Nanobody mutations against a Vibrio tasmaniensis S24 family peptidase

The target is an S24 family peptidase from Vibrio tasmaniensis, possibly just one domain of it.

Target sequence: MHKQYLSMNFFPITVDASITNFESPALDYAESNISIDELLIDDPNSMFFVRVSGDSMQGLRIFESDILVVNRKRLPEHLSIVVANYNGAFVVKRLNRHIPALVSIDYFGRESVVPITEDDTLQIEGVVTSTIRALVPEGFRL

Starting nanobody: DVQLQESGGGLVQAGGSLRLSCAASGSLYNLLAVGWWRQAPGKEREFVARIFGGVLIKLADSVKGRFTISIDSAENTLALQMNRLKPEDTAVYYCFAKGITKYWGQGTQVTVSS

In silico complex, binder last:
């Protein structure tokens, strides 16, 4: 399985997002190379992307217009973030296997728990492994 | 579409055991429910056992303590272990799954002789 990759520099440093009581990084750049495909894609035959619509999962840092990286072959376990067809709608939710339920987590960290019942229809399409977000105003050009 | 294929049926004497397997074309853990129904001649299909949400097991009263349902995640197969079989367990056993729609296998005959 070979694809053409854009290989780019990776600098293994921690950037401090806090402005309180931080050290300036001592930058001894140990260069390495990385491709986004190698970072994010285990097996392209089992993986796909979807675009997020809506804001119900902001508590897990999933925002409108994010691109989700989804793996069809990964086992959806308790607390997995999944893309699923739920009663005819495609949703992204956290899976609770024990209730069982689909869980939304809002911006304030509040959970909305929707129990799954035998009258529902549900098919998990895959497990979300990453999200990709454009921080420029024009977003992604897809 | 989920395709389901049963195996493991056959003839067994009362008190014996059989293990049914169901192979699925997609991951069983991606589905709402997976299970087994059976149909004896001249009767309606009846519930035997199911796993709901990948973890919650329910068994029909008539098979509790004798049958065990499980998923083999490595082989992606649904299993029904049937112990202490009785002639009244004689039926065609169907693998069942529910996801977007309901999916049924072709069935496998289990015959329990006296």
């Amino acid at each position: 399985m070979h694809k053409q990759y854009l290989s780019m520099n990776f600098f293994p440093i921690t950037v401090d997002a806090s402005i309180t009581n931080f050290e300036s990084p001592a930058l001894d750049y140990a260069e390495s190379n990385i491709s986004i495909d190698e970072l994010l894609i285990d097996d392209p035959n089992s993986m796909f992307f979807v675009r997020v619509s809506g804001d119900s999962m902001q508590g897990l840092r999933i925002f409108e217009s994010d691109i989700l990286v989804v793996n069809r072959k990964r086992l959806p376990e308790h607390l997995s973030i999944v893309v699923a067809n739920y009663n005819g709608a495609f949703v992204v939710k956290r899976l609770n296997r024990h209730i069982p339920a689909l869980v939304s987590i809002d911006y304030f960290g509040r959970e909305s728990v929707v129990p799954i019942t035998e009258d529902d229809t549900l098919q998990i399409e895959g497990v979300v492994t990453s999200t990709i977000r454009a921080l420029v105003p024009e977003g992604f050009r897809l | 579409d989920v395709q389901l294929q049963e195996s493991g049926g056959g003839l067994v004497q009362a008190g014996g055991s059989l293990r049914l397997s169901c192979a699925a074309s997609g991951s069983l853990y991606n589905l709402l429910a997976v299970g087994w129904w059976r149909q004896a001649p001249g009767k309606e299909r009846e519930f035997v056992a199911r796993i709901f949400g990948g973890v919650l097991i329910k068994l029909a009263d008539s098979v509790k303590g004798r049958f065990t349902i499980s998923i083999d995640s490595a082989e992606n197969t649904l299993a029904l272990q049937m112990n202490r079989l009785k002639p009244e367990d004689t039926a065609v056993y169907y693998c069942f799954a529910k996801g977007i729609t309901k999916y049924w296998g072709q069935g496998t005959q289990v015959t329990v002789s006296s």

The site combines the target's strand residues N85 and L122 to I124 with loop residues R72, L75, P76, R97, H98, P100 and I116 to T121. Numbering is sequential along each chain, without an antibody scheme. All structures and binding changes here are computed predictions, not measurements. Each design mutates the current lead, initially the starting nanobody, and is compared with it.

1. Would K98R+I100S hurt how this binder sticks to the target? Result: Yes, it is predicted to hurt badly. In CDR3, arginine keeps lysine's hydrogen bonds to the target's E118 and D120 backbone. Serine trades isoleucine's packing against target N85 and Q123 for hydrogen bonds to Q123. Lost packing may be the cost, but neither mutation is tested alone.

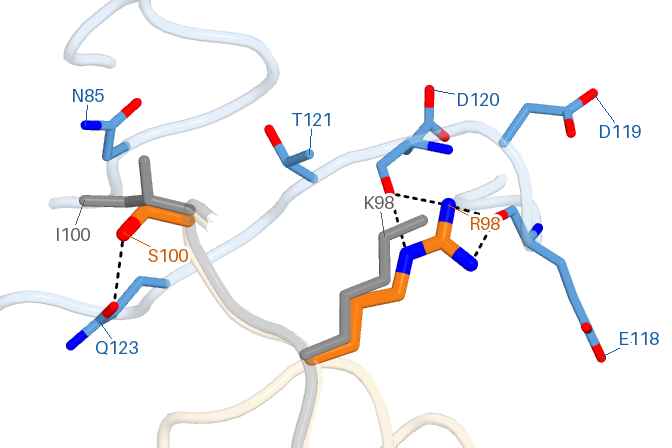
K98R+I100S near target N85, E118, D120 and Q123, with old side chains gray, new ones orange and target residues blue. Dashes in these pictures mark polar contacts in a single prediction; the text follows the consensus of the predictions, so the two can differ.

2. Which way does binding move with I100V? Result: No real change is predicted. Valine still rests against target N85 and Q123, and its backbone gains a hydrogen bond to Q123. A smaller branched hydrophobic group seems sufficient, but the lead keeps I100.

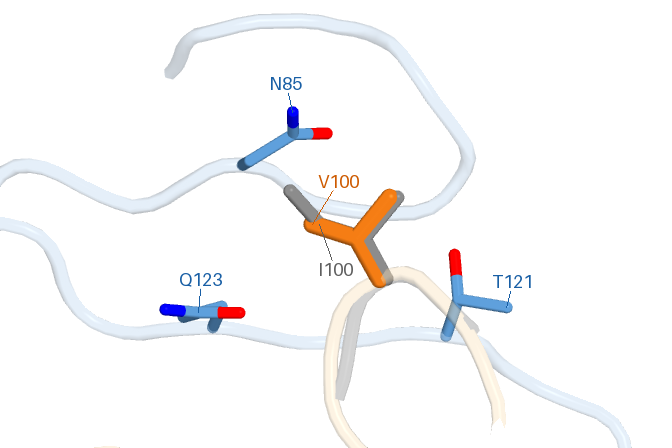
I100V beside target N85, T121 and Q123.

3. Would you expect L56H to destabilise the complex? Result: No, the complex is likely stabilised. This CDR2 leucine only grazes target H98, I99 and P100, and histidine makes no consistent contact, so the contacts leave the gain unexplained. L56H joins the current lead.

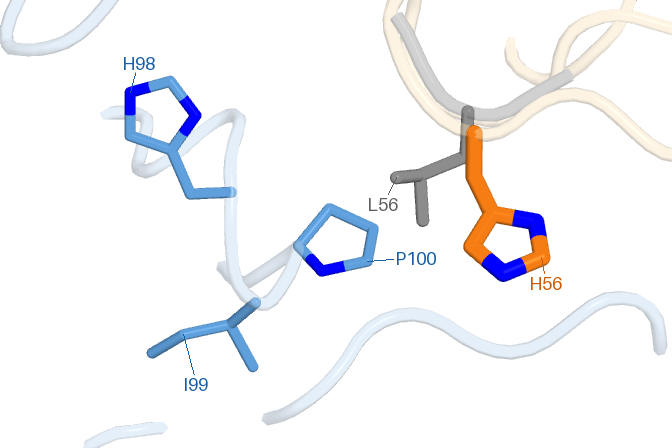
L56H near target H98, I99 and P100.

4. How would binding shift with N30I+G99T? Result: It would likely weaken sharply. In the lead, N30 in CDR1 and G99 in CDR3 form backbone hydrogen bonds with target I124 and L122, respectively. The variant cannot be placed reliably. Threonine may crowd the close backbone approach that glycine allows, though either mutation could be responsible.

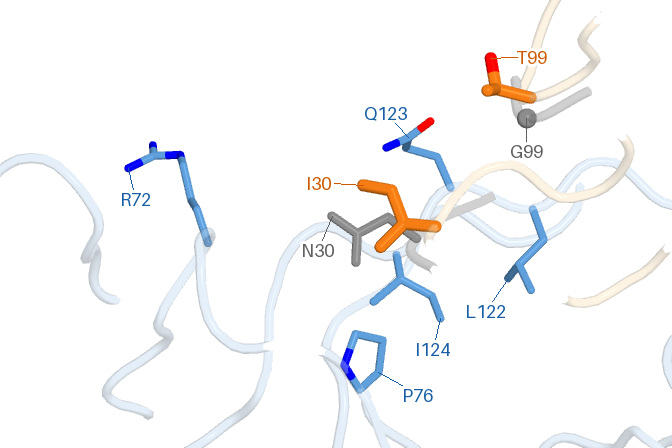
N30I+G99T near target L122, Q123 and I124.

5. Would F52L+V55P hurt binding? Result: Yes, it is predicted to hurt. The ring of F52 in CDR2 covers target P100, I116, T117 and E118, whereas leucine misses P100 and I116. Proline preserves valine's contact with target R97, but binder L31 loses target Q123. Reduced nonpolar coverage plausibly contributes.

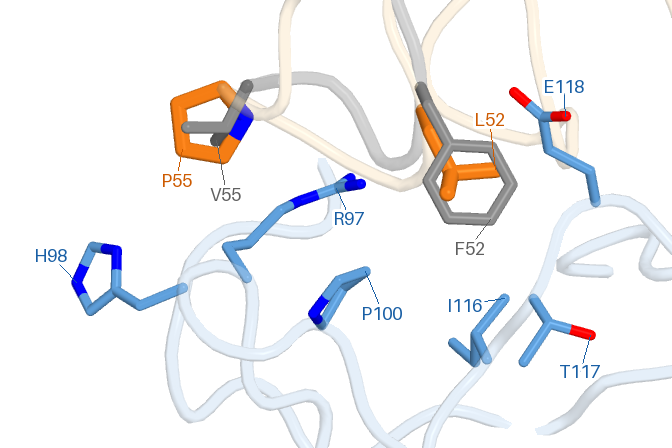
F52L+V55P among target R97, P100, I116, T117 and E118.

6. In which direction does V55E+K98Y take binding? Result: Steeply downward, in the prediction. No dependable binding arrangement emerges. Glutamate puts a charge where valine lay against target R97, and tyrosine removes the amine suited to the backbone oxygens of target E118 and D120. Their separate effects are unknown.

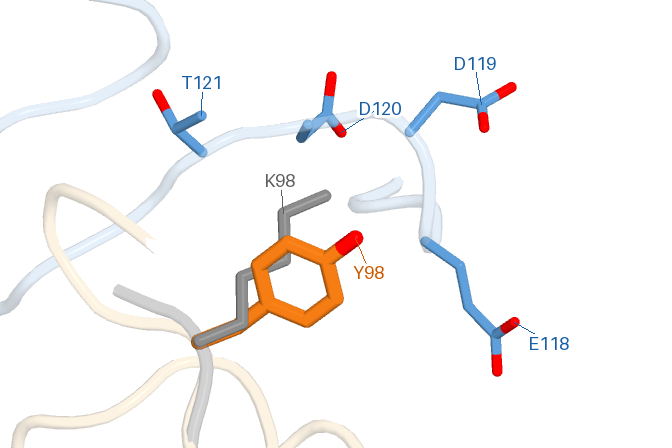
K98Y near target E118 and D120, with the variant laid onto the earlier design's pose.

7. Would you expect F52I+I100L to destabilise the complex? Result: Yes, it is likely destabilised. Leucine at 100 retains the contacts with target N85 and Q123, but isoleucine at 52 reaches only E118. Binder L32 picks up target E118, while L31 loses Q123. The shrunken footprint at 52 is the likelier cause.

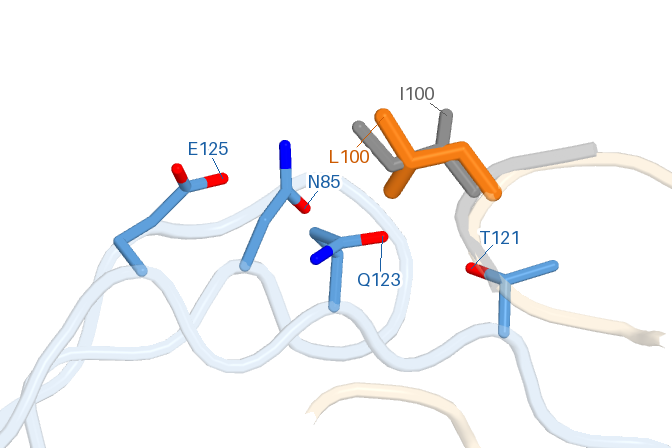
I100L beside target N85 and Q123.

8. How would binding shift if the binder took on F52Y+G54N? Result: It would likely weaken greatly. Tyrosine keeps target P100 and E118 but loses I116 and T117. Asparagine leans on target R97, which glycine hardly reached. The added hydroxyl may fit poorly, or the CDR2 turn may need glycine's flexibility.

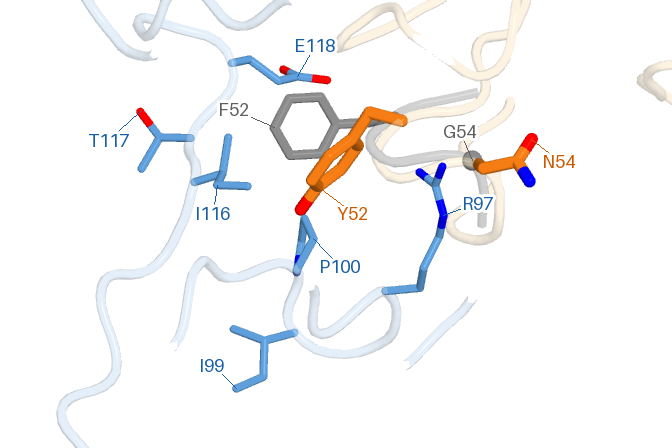
F52Y+G54N near target R97, P100, I116, T117 and E118.

9. Would N30R hurt how the binder sticks? Result: No, likely no real effect. Arginine preserves the backbone pairing and packing with target I124 and adds a salt bridge to E125, while binder L31 loses target Q123. These changes may cancel, or an exposed charge pair may be worth little in water. The lead keeps N30.

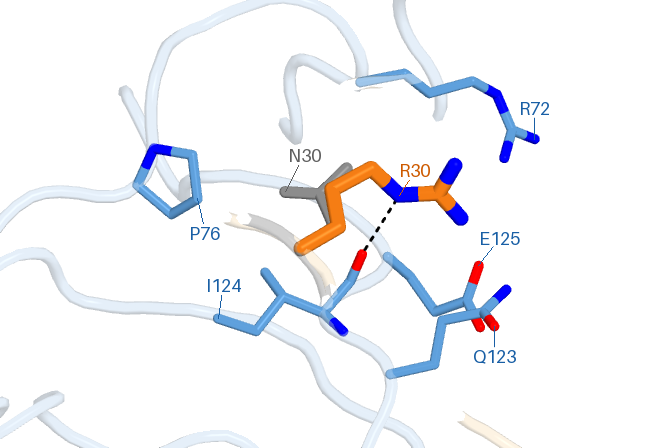
N30R beside target I124 and E125.

10. Which way does binding move with L31M? Result: Downward, as modelled. Leucine in CDR1 sits against target Q123, whereas methionine only brushes L122 and Q123. A new contact between binder S73 and target L75 does not compensate. The branched side chain probably fits better than the flexible one.

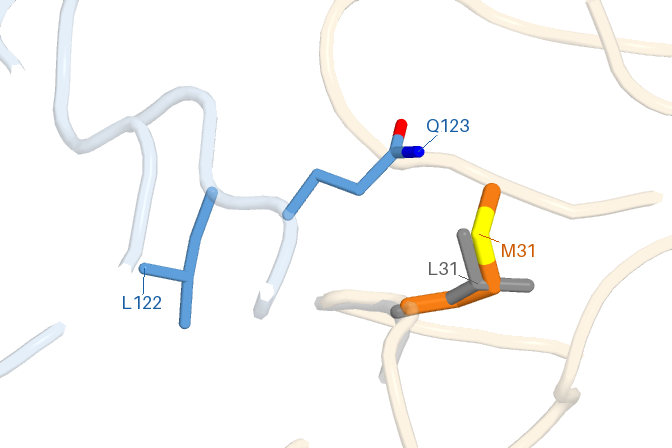
L31M near target L122 and Q123.

11. Would you expect G99V+Y103R to destabilise the complex? Result: Yes, it is likely severely destabilised. The variant has no trustworthy placement on the target. Y103 in CDR3 scarcely meets target Q123, whereas G99 bonds to the L122 backbone. As in design 4, a branched residue at 99 may obstruct that pairing, although neither design isolates it.

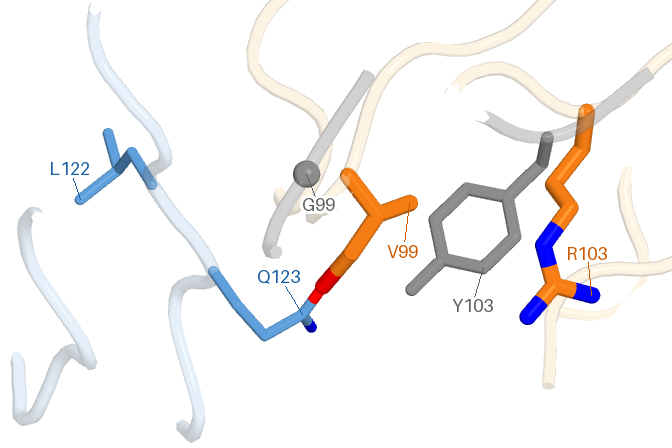
G99V+Y103R near target L122 and Q123.

12. How would binding shift with N30V+V55P? Result: It would likely weaken. Valine keeps the backbone bond and packing with target I124, and proline still meets R97. Binder L32 gains target E118 and L31 loses Q123, but these shifts offer no clear explanation. V55P also appears in design 5, so it may constrain CDR2 unfavorably.

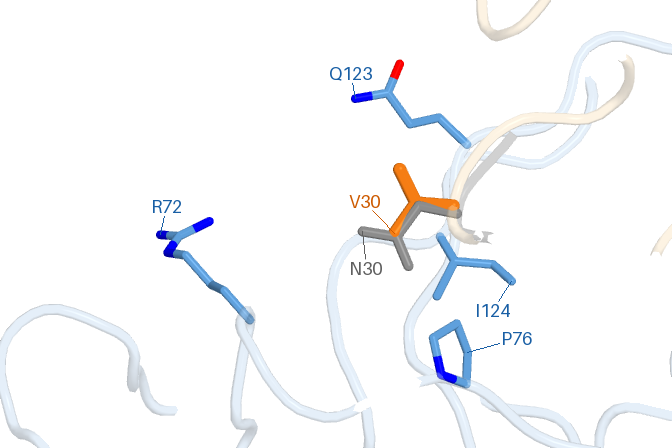
N30V near target P76, Q123 and I124.

13. Would F52G hurt binding? Result: Yes, a large loss is predicted. Glycine removes the ring spanning target P100 and I116 to E118, and the binder's position becomes uncertain. This single mutation supports a central role for F52.

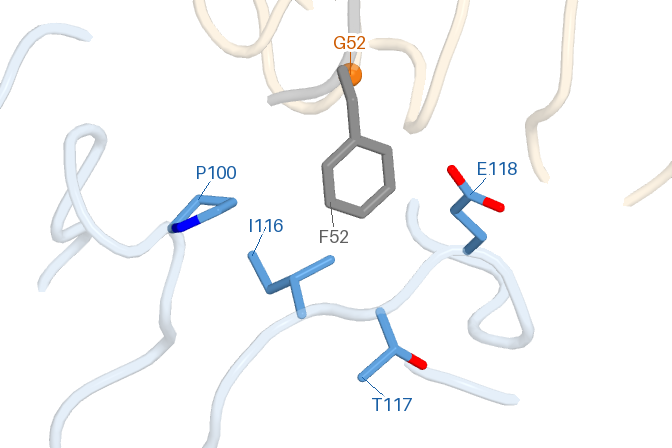
F52G near target P100, I116, T117 and E118.

14. In which direction does A33K+G53L take binding? Result: Upward, with predicted binding improved. Alanine in CDR1 had no lasting contact, while lysine forms a salt bridge with target E118. Leucine in CDR2 keeps glycine's backbone bond to target R97 and adds packing against P100 and I116. Binder L32 and V55 also gain contacts with target E118 and H98, respectively. Charge pairing and nonpolar burial could each help, and both mutations join L56H in the current lead.

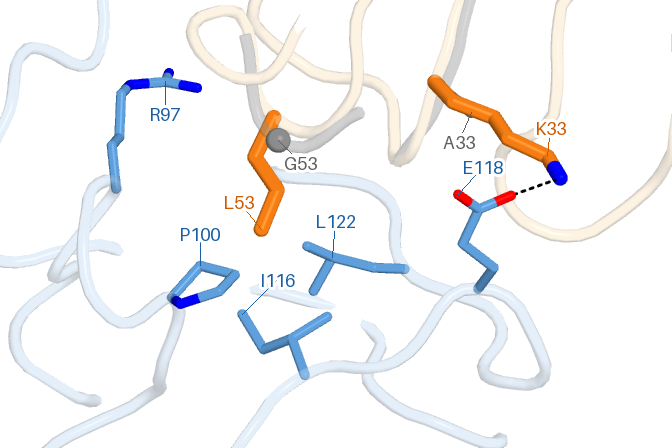
A33K+G53L among target R97, P100, I116 and E118.

15. Would you expect F52R to destabilise the complex? Result: Yes, likely by a wide margin. Arginine gains a salt bridge to target E118 and a hydrogen bond to the I116 backbone, but gives up packing on I116 and T117. Binder L32 loses target E118, while N30 gains P76. Polar bonds apparently cannot replace the ring's fit.

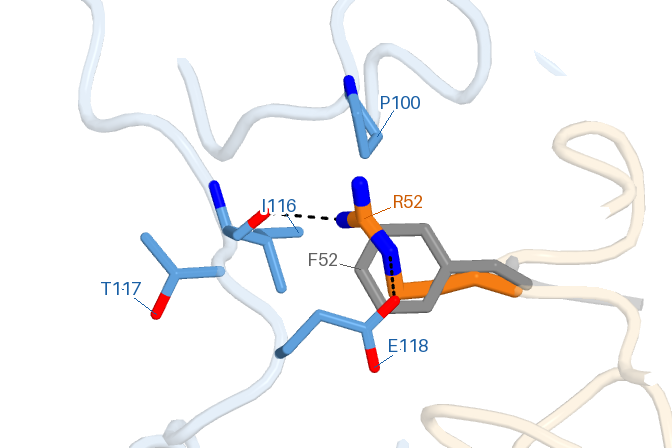
F52R among target P100, I116, T117 and E118.

16. How would binding shift with L32D? Result: It would likely weaken. Aspartate in CDR1 still contacts target L122 but loses leucine's packing on E118. Nearby hydrogen bonds rearrange, and binder G99 loses its backbone pairing with L122. A negative charge probably sits poorly near the target's acidic E118 to D120 stretch.

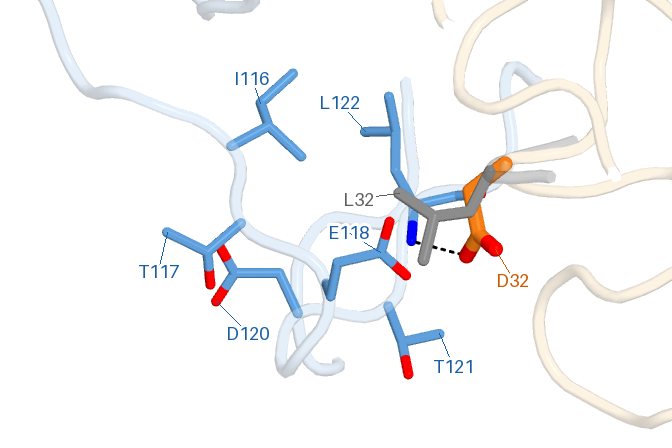
L32D near target E118, D120 and L122.

The best design overall carries A33K+G53L+L56H and is predicted to bind far better than the start. In its confidently modelled interface, H56 does engage the target, bonding to the R97 and H98 backbone and resting against H98 and P100.

Final sequence: DVQLQESGGGLVQAGGSLRLSCAASGSLYNLLKVGWWRQAPGKEREFVARIFLGVHIKLADSVKGRFTISIDSAENTLALQMNRLKPEDTAVYYCFAKGITKYWGQGTQVTVSS

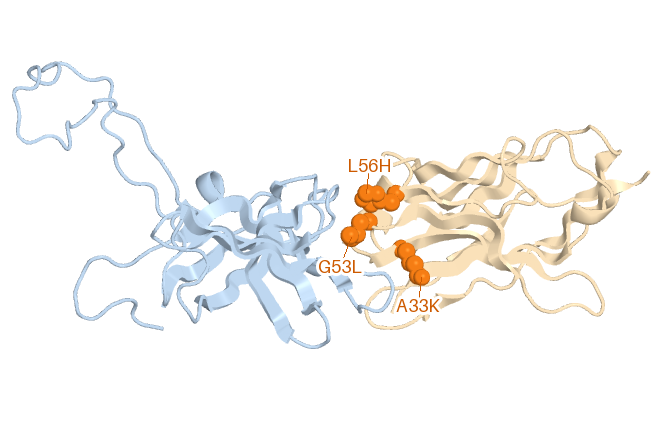
The final complex, with the target pale blue, the binder pale orange and side chains that differ from the start as orange spheres.

What does this target want from a binder? The predictions favor backbone pairing with target L122 and I124 through binder positions 30, 32 and 99, with leucines at 31 and 32 and probably glycine at 99. They favor phenylalanine at 52, accompanied by L53, over the target's P100 and I116 patch. Around the target's acidic E118 loop, the best design places positive side chains K33, R50 and K98. Binder Y29 covers target L75 and P76, while V55 and H56 meet the R97 to P100 loop. Position 100 accepts isoleucine or valine, and position 30 asparagine or arginine.

The predictions argue against replacing F52, putting methionine at 31 or placing aspartate at 32. Branched residues at 99, proline at 55 and replacements for K98 also look unfavorable, though they appear only alongside other mutations.